Nanobody design against a DUF4326 domain-containing protein

The target is a DUF4326 domain-containing protein from Xylanimonas protaetiae, possibly a single domain of it. The site combines a helical surface near the C-terminus with neighbouring loops, the tail and the N-terminal segment.

Target sequence: MPTDVGYVDASAPQRIQLRRTRGWRKPEGAIKVDRTTVWGNPFKVGAVAPAANWPESDPRFSRDGNHTVADAEEAVDLFREMVRRGGWYLCRSYGKPDGQILTVGPMWQPWEPAARLAGHDLACWCPLPEPGEPDHCHAAVLLAIANGGAS

Starting nanobody: QVQLQESGGGLVQAGGSLRLSCAASERISSFYAMGWFRQGPGKEREFAAAILLIIDLTYYADSVKGRFTISRDNDKNTVYLQMNSLKPDDTAVYYCAAIGLRSYGPVDRLSTYNYWGQGTQVTVSS

This is the structural model for those sequences.
């Protein structure tokens, strides 16, 4: 009986940067997780969101105030907090800073990343991080929860 | 060069508790995950606990669920394993391990881990 103990392809799923360069194509099997999909990060750099999206222990928290997302690190931090809460987040009605605070979500259930994304490269527009630096893209959070569980 | 240093092992009576620490030579935000594996006398190294550092999701082997808790302290670059209700079967060398960034894979497999500590002995007497 052939026991296949040869090299397993050790390529872990990777985060891919979508490109607009001529001739570039998304690799077959990679899944887009940008804002055109249910996997997108609702927290956009430069956008205003209720400050209650932060944990109550965070100095940026405010029950009734707003927070402008300062950079990619904040955007991914807010995405992490949304995921920890089961996919729920807060927004302002009609996108207006003085609009009513609404609860939105979840766009997917906690088991869905493992069921639908595991083993796939995930593609988003965010720049790839420098070696040794954290990836401030929500796709890295999705990769972690899709692939990190028991095999 | 990444280095992981375990501490907190020792001898404890059954039913007792120990807390293991694993100090990293770099910020633990530089890792995808950290975990604890153990090797009992005459046994293979086996998974005990892990934390996905990017989102603080924790995973436990069935044999330790409810008794062991993994946690982190970013300011100290340290991951902890709180071990309660210890049994003689928990006697092992406990190894801290880490997975580098961008190596997204299952946290319960030895082969996923890039970096390993030297181990600390835990002995649970009856």
């Amino acid at each position: 009986m052939p026991t296949d103990v040869g090299y397993v392809d050790a390529s872990a799923p990777q985060r891919i940067q979508l490109r607009r360069t001529r001739g570039w194509r998304k690799p077959e099997g990679a899944i887009k997780v940008d804002r055109t999909t249910v996997w997108g990060n609702p927290f956009k750099v430069g956008a205003v969101a209720p400050a209650a999206n932060w944990p109550e222990s965070d100095p940026r928290f405010s029950r009734d105030g707003n927070h402008t997302v300062a950079d990619a690190e904040e955007a991914v931090d807010l995405f992490r907090e949304m995921v920890r809460r089961g996919g729920w987040y807060l927004c302002r009605s009609y996108g207006k800073p003085d609009g009513q605070i609404l609860t939105v979500g979840p766009m997917w259930q906690p088991w869905e990343p493992a069921a639908r994304l595991a083993g796939h490269d995930l593609a988003c527009w965010c720049p790839l991080p420098e070696p040794g630096e954290p990836d401030h893209c929500h796709a890295a959070v999705l990769l972690a929860i899709a692939n990190g569980g028991a095999s | 060069q990444v280095q992981l240093q375990e501490s907190g092992g020792g001898l404890v009576q059954a039913g007792g508790s120990l807390r293991l620490s694993c100090a990293a030579s770099e910020r633990i935000s530089s890792f995808y995950a950290m975990g604890w594996f153990r090797q009992g006398p005459g046994k293979e190294r086996e998974f005990a606990a892990a934390i996905l550092l990017i989102i603080d999701l924790t995973y436990y082997a069935d044999s330790v669920k409810g008794r062991f808790t993994i946690s982190r302290d970013n300011d100290k670059n340290t991951v902890y394993l709180q071990m309660n209700s210890l049994k003689p079967d928990d006697t092992a060398v406990y190894y801290c391990a880490a997975i580098g960034l961008r190596s997204y894979g299952p946290v319960d497999r030895l082969s996923t881990y890039n970096y390993w500590g030297q181990g600390t002995q835990v002995t649970v007497s009856s």

Numbering runs sequentially along each chain. All structures and binding effects here are computed predictions, not measurements. Each step makes replacements in the baseline, the best nanobody so far.

Step 1 introduces I55L, R102W and Y104E, and the predicted complex is much weaker. In the baseline, CDR2 Ile55 rests on target Arg80, Val83 and Ile145. In CDR3, Arg102 hydrogen-bonds through backbone to target Gln14, and Tyr104 covers target Ala140 and Leu143. The variant has no reliable pose. Glutamate may suit that nonpolar patch poorly, but the replacements cannot be separated.

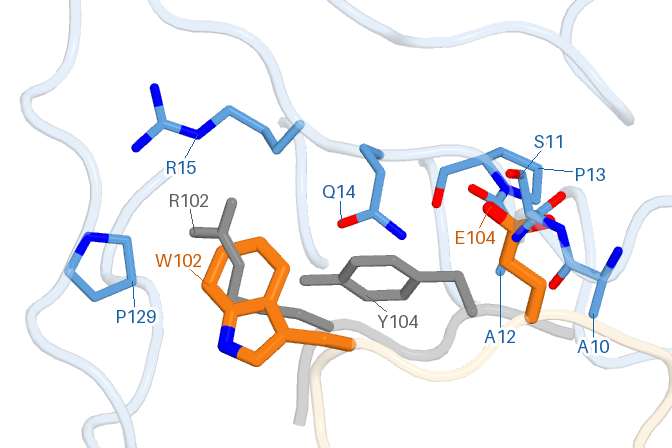
R102W and Y104E overlaid on the earlier pose near target Pro13, Gln14 and Pro129, with old side chains gray, new ones orange and target residues blue. These views use one predicted model apiece and draw its polar contacts as dashes; some don't hold up in repeat predictions, and the text doesn't count them.

Step 2 compares S29Y with the baseline, and predicted binding is about equivalent. Serine and tyrosine at this CDR1 position both only graze target Pro134, so the ring apparently finds little to use. Ser29 stays.

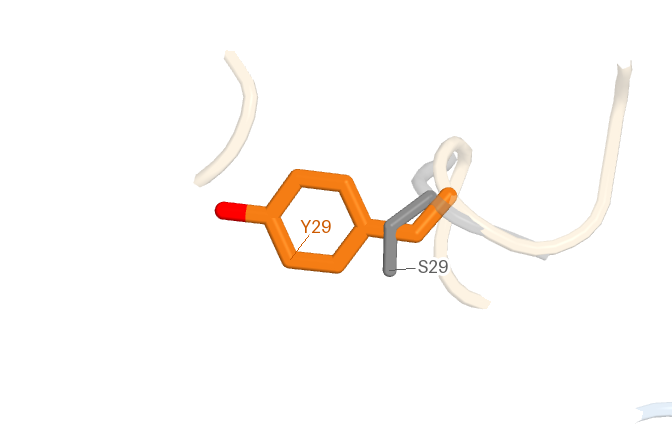
S29Y, with no target residue close enough to draw.

In step 3, G100P produces a predicted gain in binding. CDR3 Gly100 has no consistent target contact, and proline merely brushes target Tyr7. So light a touch explains little, though proline may also restrain the loop. G100P joins the baseline.

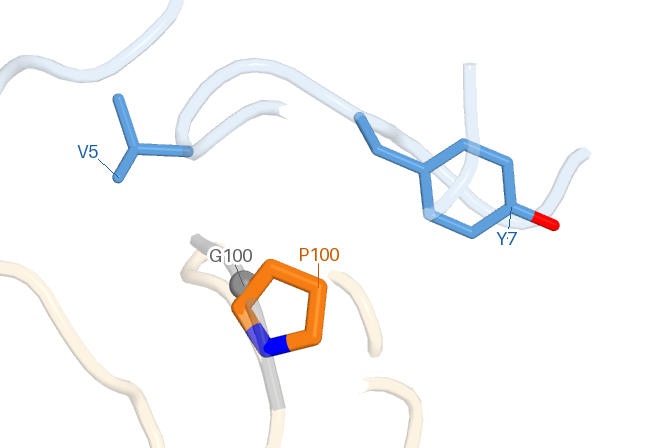
G100P beside target Val5 and Tyr7.

In step 4, Y32S, I55D and D56H greatly loosen predicted binding and are dropped. CDR1 Tyr32 had lain against target Ala144 and hydrogen-bonded to the Gly148 backbone, while CDR2 Asp56 formed a salt bridge with target Arg84. No dependable pose emerges. Losing the ring and the charge pair, and putting a charge in Ile55's largely nonpolar seat, could all contribute.

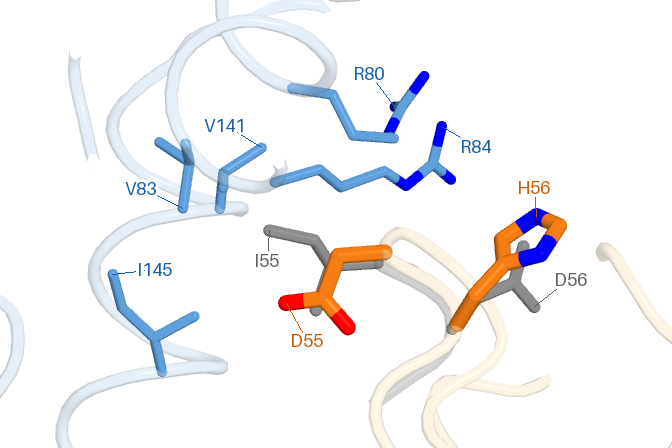
I55D and D56H overlaid on the earlier pose near target Arg80, Val83, Arg84 and Ile145.

Versus the baseline, R102Y in step 5 is predicted to bind far worse. Arg102 now leans on target Pro129 and hydrogen-bonds to the Glu133 backbone. Tyrosine keeps both contacts and adds a backbone hydrogen bond with target Gln14, so the contacts do not explain the loss. Arginine stays.

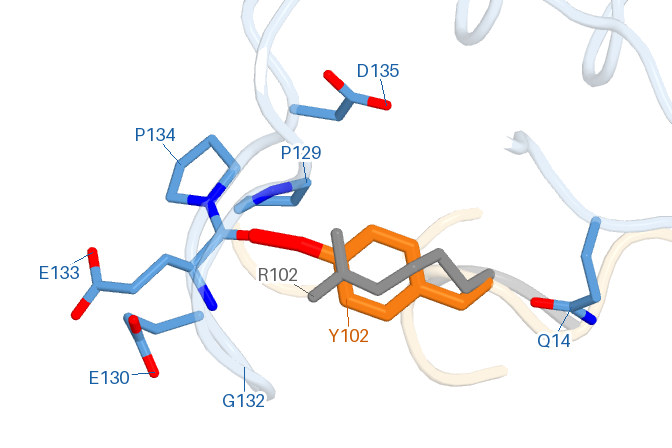
R102Y among target Gln14, Pro129, Glu133 and Asp135.

When step 6 introduces I55T, Y59S and P106N, the modelled complex is much weaker. Ile55 had sat on the target's helices, CDR2 Tyr59 met target Gly149, and CDR3 Pro106 skimmed target Asn147 through Gly149. The variant cannot be placed reliably. Each replacement gives up nonpolar surface, a plausible shared cause, and none is kept.

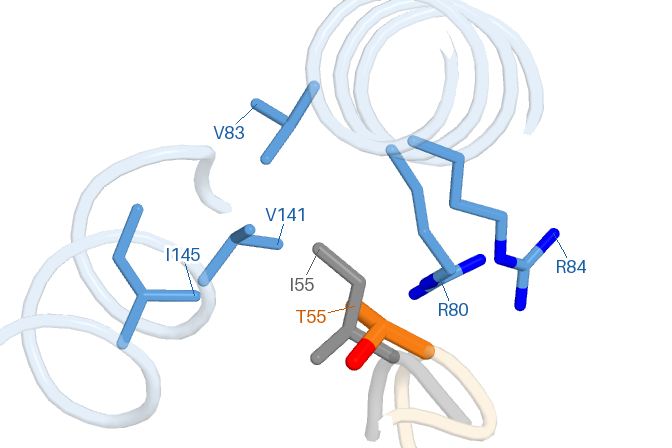
I55T overlaid on the earlier pose near target Arg80, Val83 and Ile145.

Step 7 compares R109D with the baseline, and predicted binding is far worse. CDR3 Arg109 lies against Ser151, the target's terminal residue, whereas the aspartate variant has no trustworthy pose. A short acidic side chain may lack the reach, or be repelled by the terminal carboxylate. Arg109 stays.

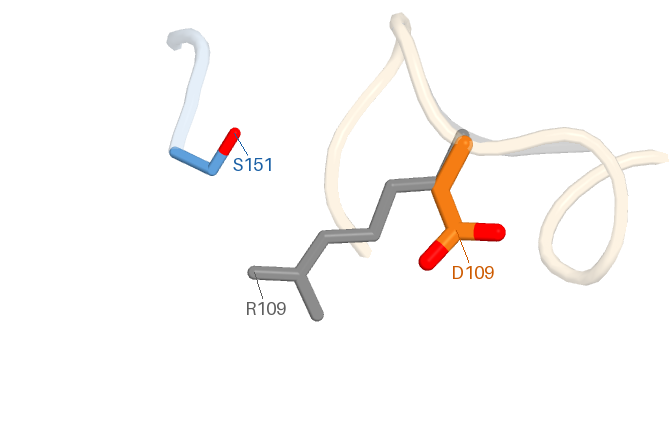
R109D overlaid on the earlier pose beside target Ser151.

In step 8, S30T, D56F and V107A produce a large predicted loss and are discarded. CDR1 Ser30 had grazed target Gly132, and Asp56 paired with target Arg84. CDR3 Val107 rested on target Gly148, with a hydrogen bond between their backbones. The new pose is uncertain. Phenylalanine cannot form the salt bridge and alanine offers less packing, but neither is tested alone.

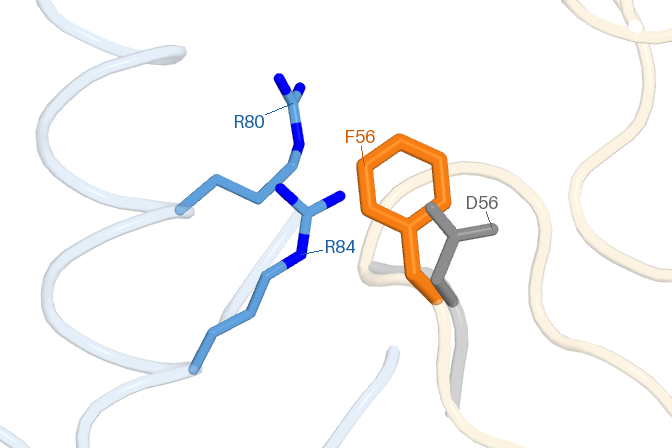
D56F overlaid on the earlier pose near target Arg80 and Arg84.

In step 9, G105V tightens predicted binding. CDR3 Gly105 only skims target Asn147 and Gly148, and valine extends that light contact to target Asp9 and Ala12. It may fill a small gap, offsetting the hydrogen bonds that binder Arg102 and Asp108 lose. G105V enters the baseline.

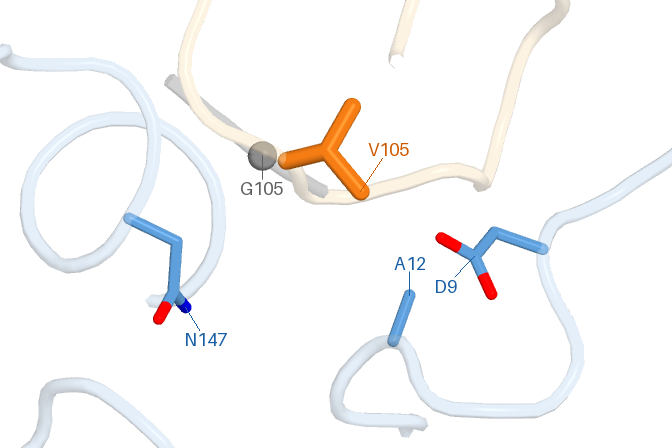
G105V beside target Asp9, Ala12 and Asn147.

Versus the baseline, Y104S in step 10 is predicted to bind far worse. Tyrosine covers target Ala140 and Leu143. Serine gives up Ala140, touches target Pro13, Leu143 and Asn147, and hydrogen-bonds to the Pro13 backbone as the pose shifts. The new contacts seem a poor substitute for a broad ring on a nonpolar helix face. Tyr104 stays.

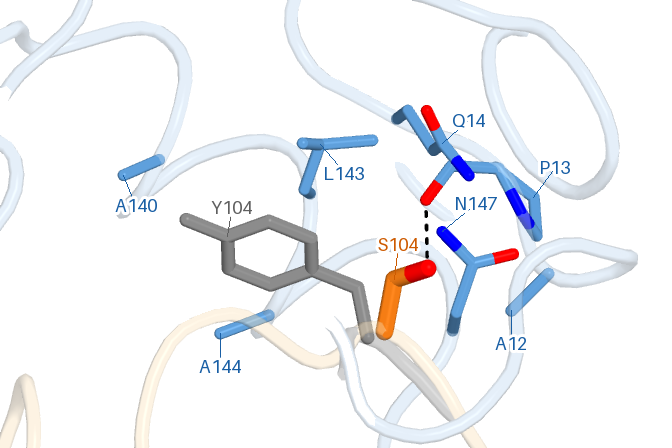
Y104S among target Pro13, Ala140, Leu143 and Asn147.

When step 11 introduces R102H, D108T and T112S, all in CDR3, the predicted complex is tighter. Where arginine met target Pro129, histidine lies against Pro134 and Asp135 and hydrogen-bonds to the Glu133 backbone. Thr108 contacts target Ala150 more lightly than aspartate did, and position 112 has no lasting contact either way. Binder Arg109 gains a hydrogen bond to the target Ser151 backbone. Histidine may fit this loop better, but credit cannot be divided, and all three carry forward.

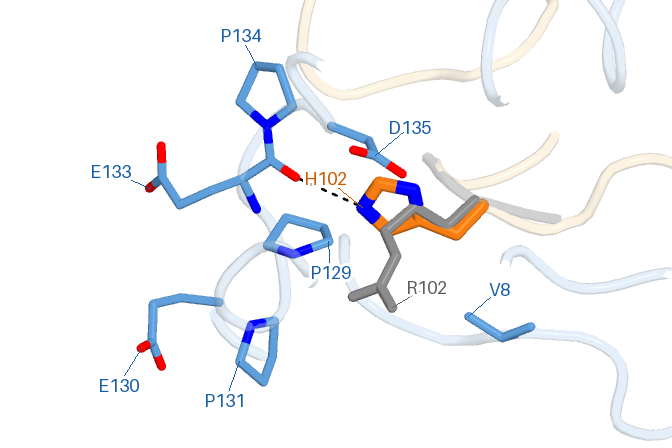
R102H among target Pro129, Glu133, Pro134 and Asp135.

Step 12 compares Y32D, Y104T and V107Q with the baseline, and predicted binding is far worse. The original side chains cover target Ala144, Ala140, Leu143 and Gly148, and the variant finds no convincing pose. Polar groups probably suit this nonpolar stretch badly. The set is dropped.

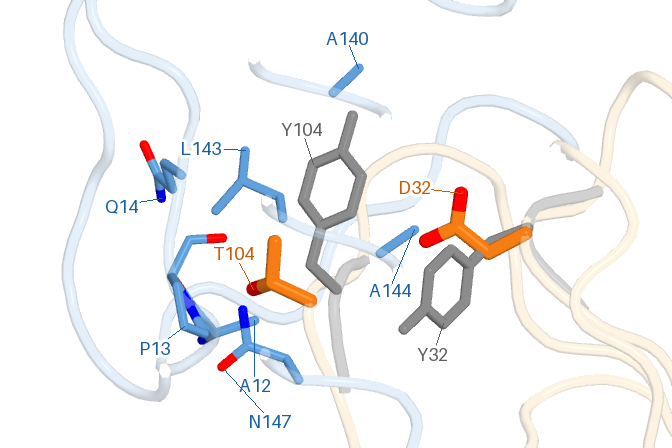
Y104T and Y32D overlaid on the earlier pose near target Ala140, Leu143 and Ala144.

In step 13, H102R, P106R and V107P produce a large predicted loss and are set aside. Arg102 returns to target Pro129, giving up histidine's contacts. Position 106 trades packing on target Ala150 for a backbone hydrogen bond with Asn147. Pro107 still touches target Gly148 but, lacking an amide hydrogen, makes no backbone bond to it. Any of these could matter.

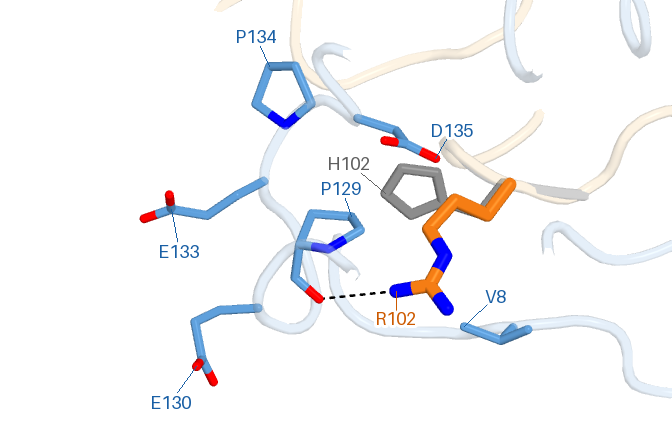
H102R among target Pro129, Glu133, Pro134 and Asp135.

In step 14, Y59F roughly preserves predicted binding. Tyrosine rests on target Gly148 and Gly149, and phenylalanine keeps the Gly149 contact, suggesting that the hydroxyl adds little. The baseline retains tyrosine.

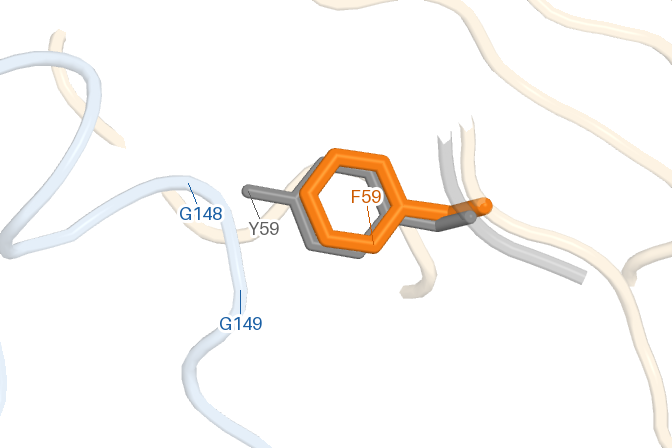
Y59F beside target Gly148 and Gly149.

Versus the baseline, D56W, Y104R and V105L in step 15 are predicted to bind far worse. By now Asp56 only brushes target Arg84, while Val105 sits against target Ala12 and Tyr104 still covers Ala140 and Leu143. No reliable pose results. Added bulk or charge on the nonpolar patch might be responsible, and none is kept.

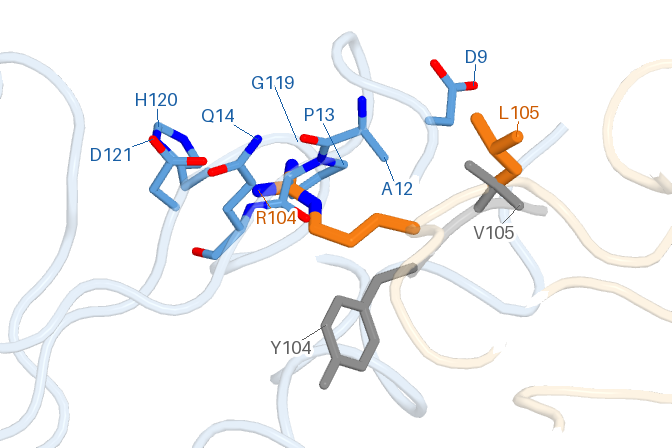
Y104R and V105L overlaid on the earlier pose near target Asp9, Ala12 and Pro13.

When step 16 introduces S30P, the predicted complex is much weaker. Ser30 now touches target Val5, and the proline variant cannot be placed with confidence. Proline may force an unsuitable backbone shape on CDR1. Serine stays.

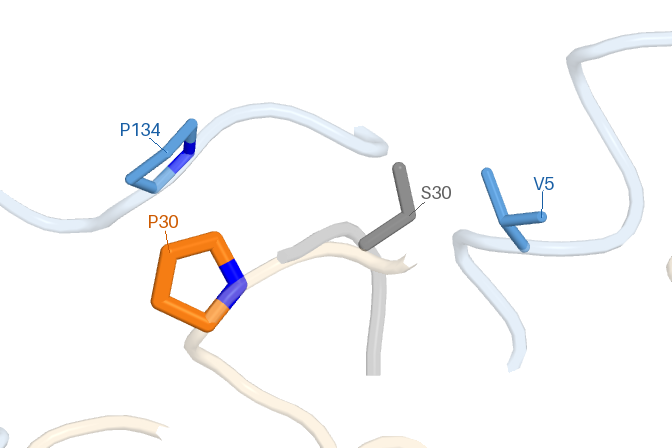
S30P overlaid on the earlier pose near target Val5 and Pro134.

Step 17 compares I54L with the baseline, and predicted binding is about equivalent. Both CDR2 residues cover target Ala140 and Val141 and hydrogen-bond through their backbone to target Arg80, so either branching pattern seems to fit. Ile54 stays.

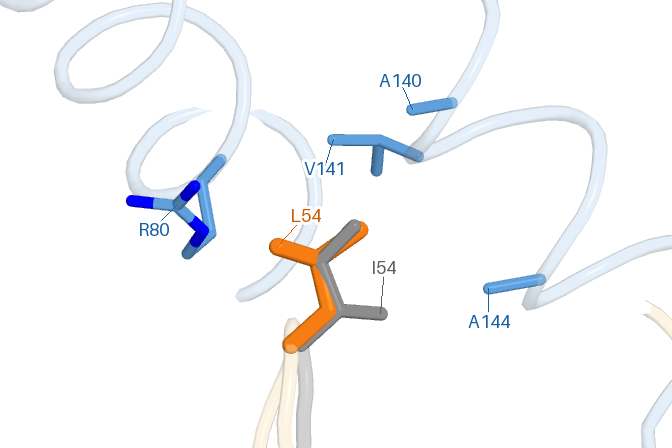
I54L among target Arg80, Ala140 and Val141.

In step 18, P100L produces essentially no net change in predicted binding. Proline now rests on target Tyr7, and leucine reaches Gly6 as well, while binder Glu26 and Tyr115 lose their contacts with target Val5 and Asp4. Since leucine does as well, the advantage over glycine may come from nonpolar contact rather than proline's rigidity. Pro100 stays.

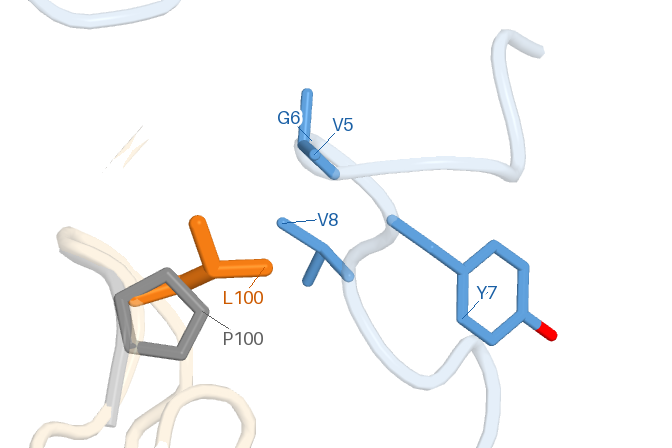
P100L beside target Val5, Gly6 and Tyr7.

The best design comes from step 11 and carries G100P, R102H, G105V, D108T and T112S. It is predicted to bind far better than the start, with a confidently modelled interface.

Final nanobody: QVQLQESGGGLVQAGGSLRLSCAASERISSFYAMGWFRQGPGKEREFAAAILLIIDLTYYADSVKGRFTISRDNDKNTVYLQMNSLKPDDTAVYYCAAIPLHSYVPVTRLSSYNYWGQGTQVTVSS

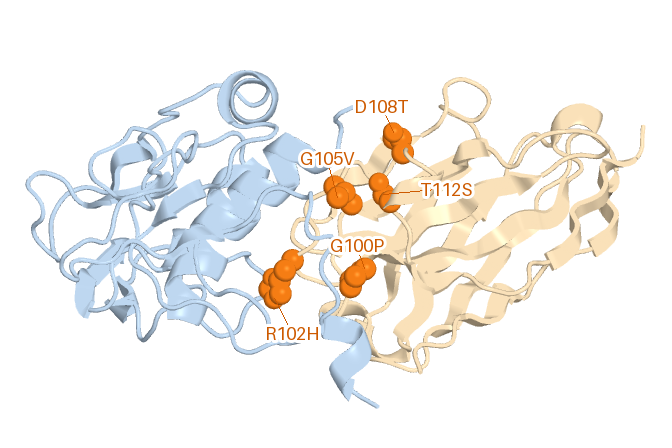
The final complex, with the target pale blue, the binder pale orange and side chains differing from the start as orange spheres.

The predictions favor nonpolar coverage of the target's helices. Binder Tyr104 on target Ala140 and Leu143 has direct support, and isoleucine or leucine serves at 54. Binder Tyr32, Ile55 and Val107 also look worth keeping, though they were changed only in groups. Near the target's N-terminal segment, proline or leucine at 100 and valine at 105 are preferred to glycine. Along its tail, the models favor either aromatic ring tried at 59, the backbone bond from 107, and arginine at 109. Histidine at 102 appears to suit the target's Glu133 to Asp135 loop, with support only alongside Thr108 and Ser112. The predictions argue against serine at 104, tyrosine at 102, aspartate at 109, proline at 30, and replacing several nonpolar contacts with polar ones at once.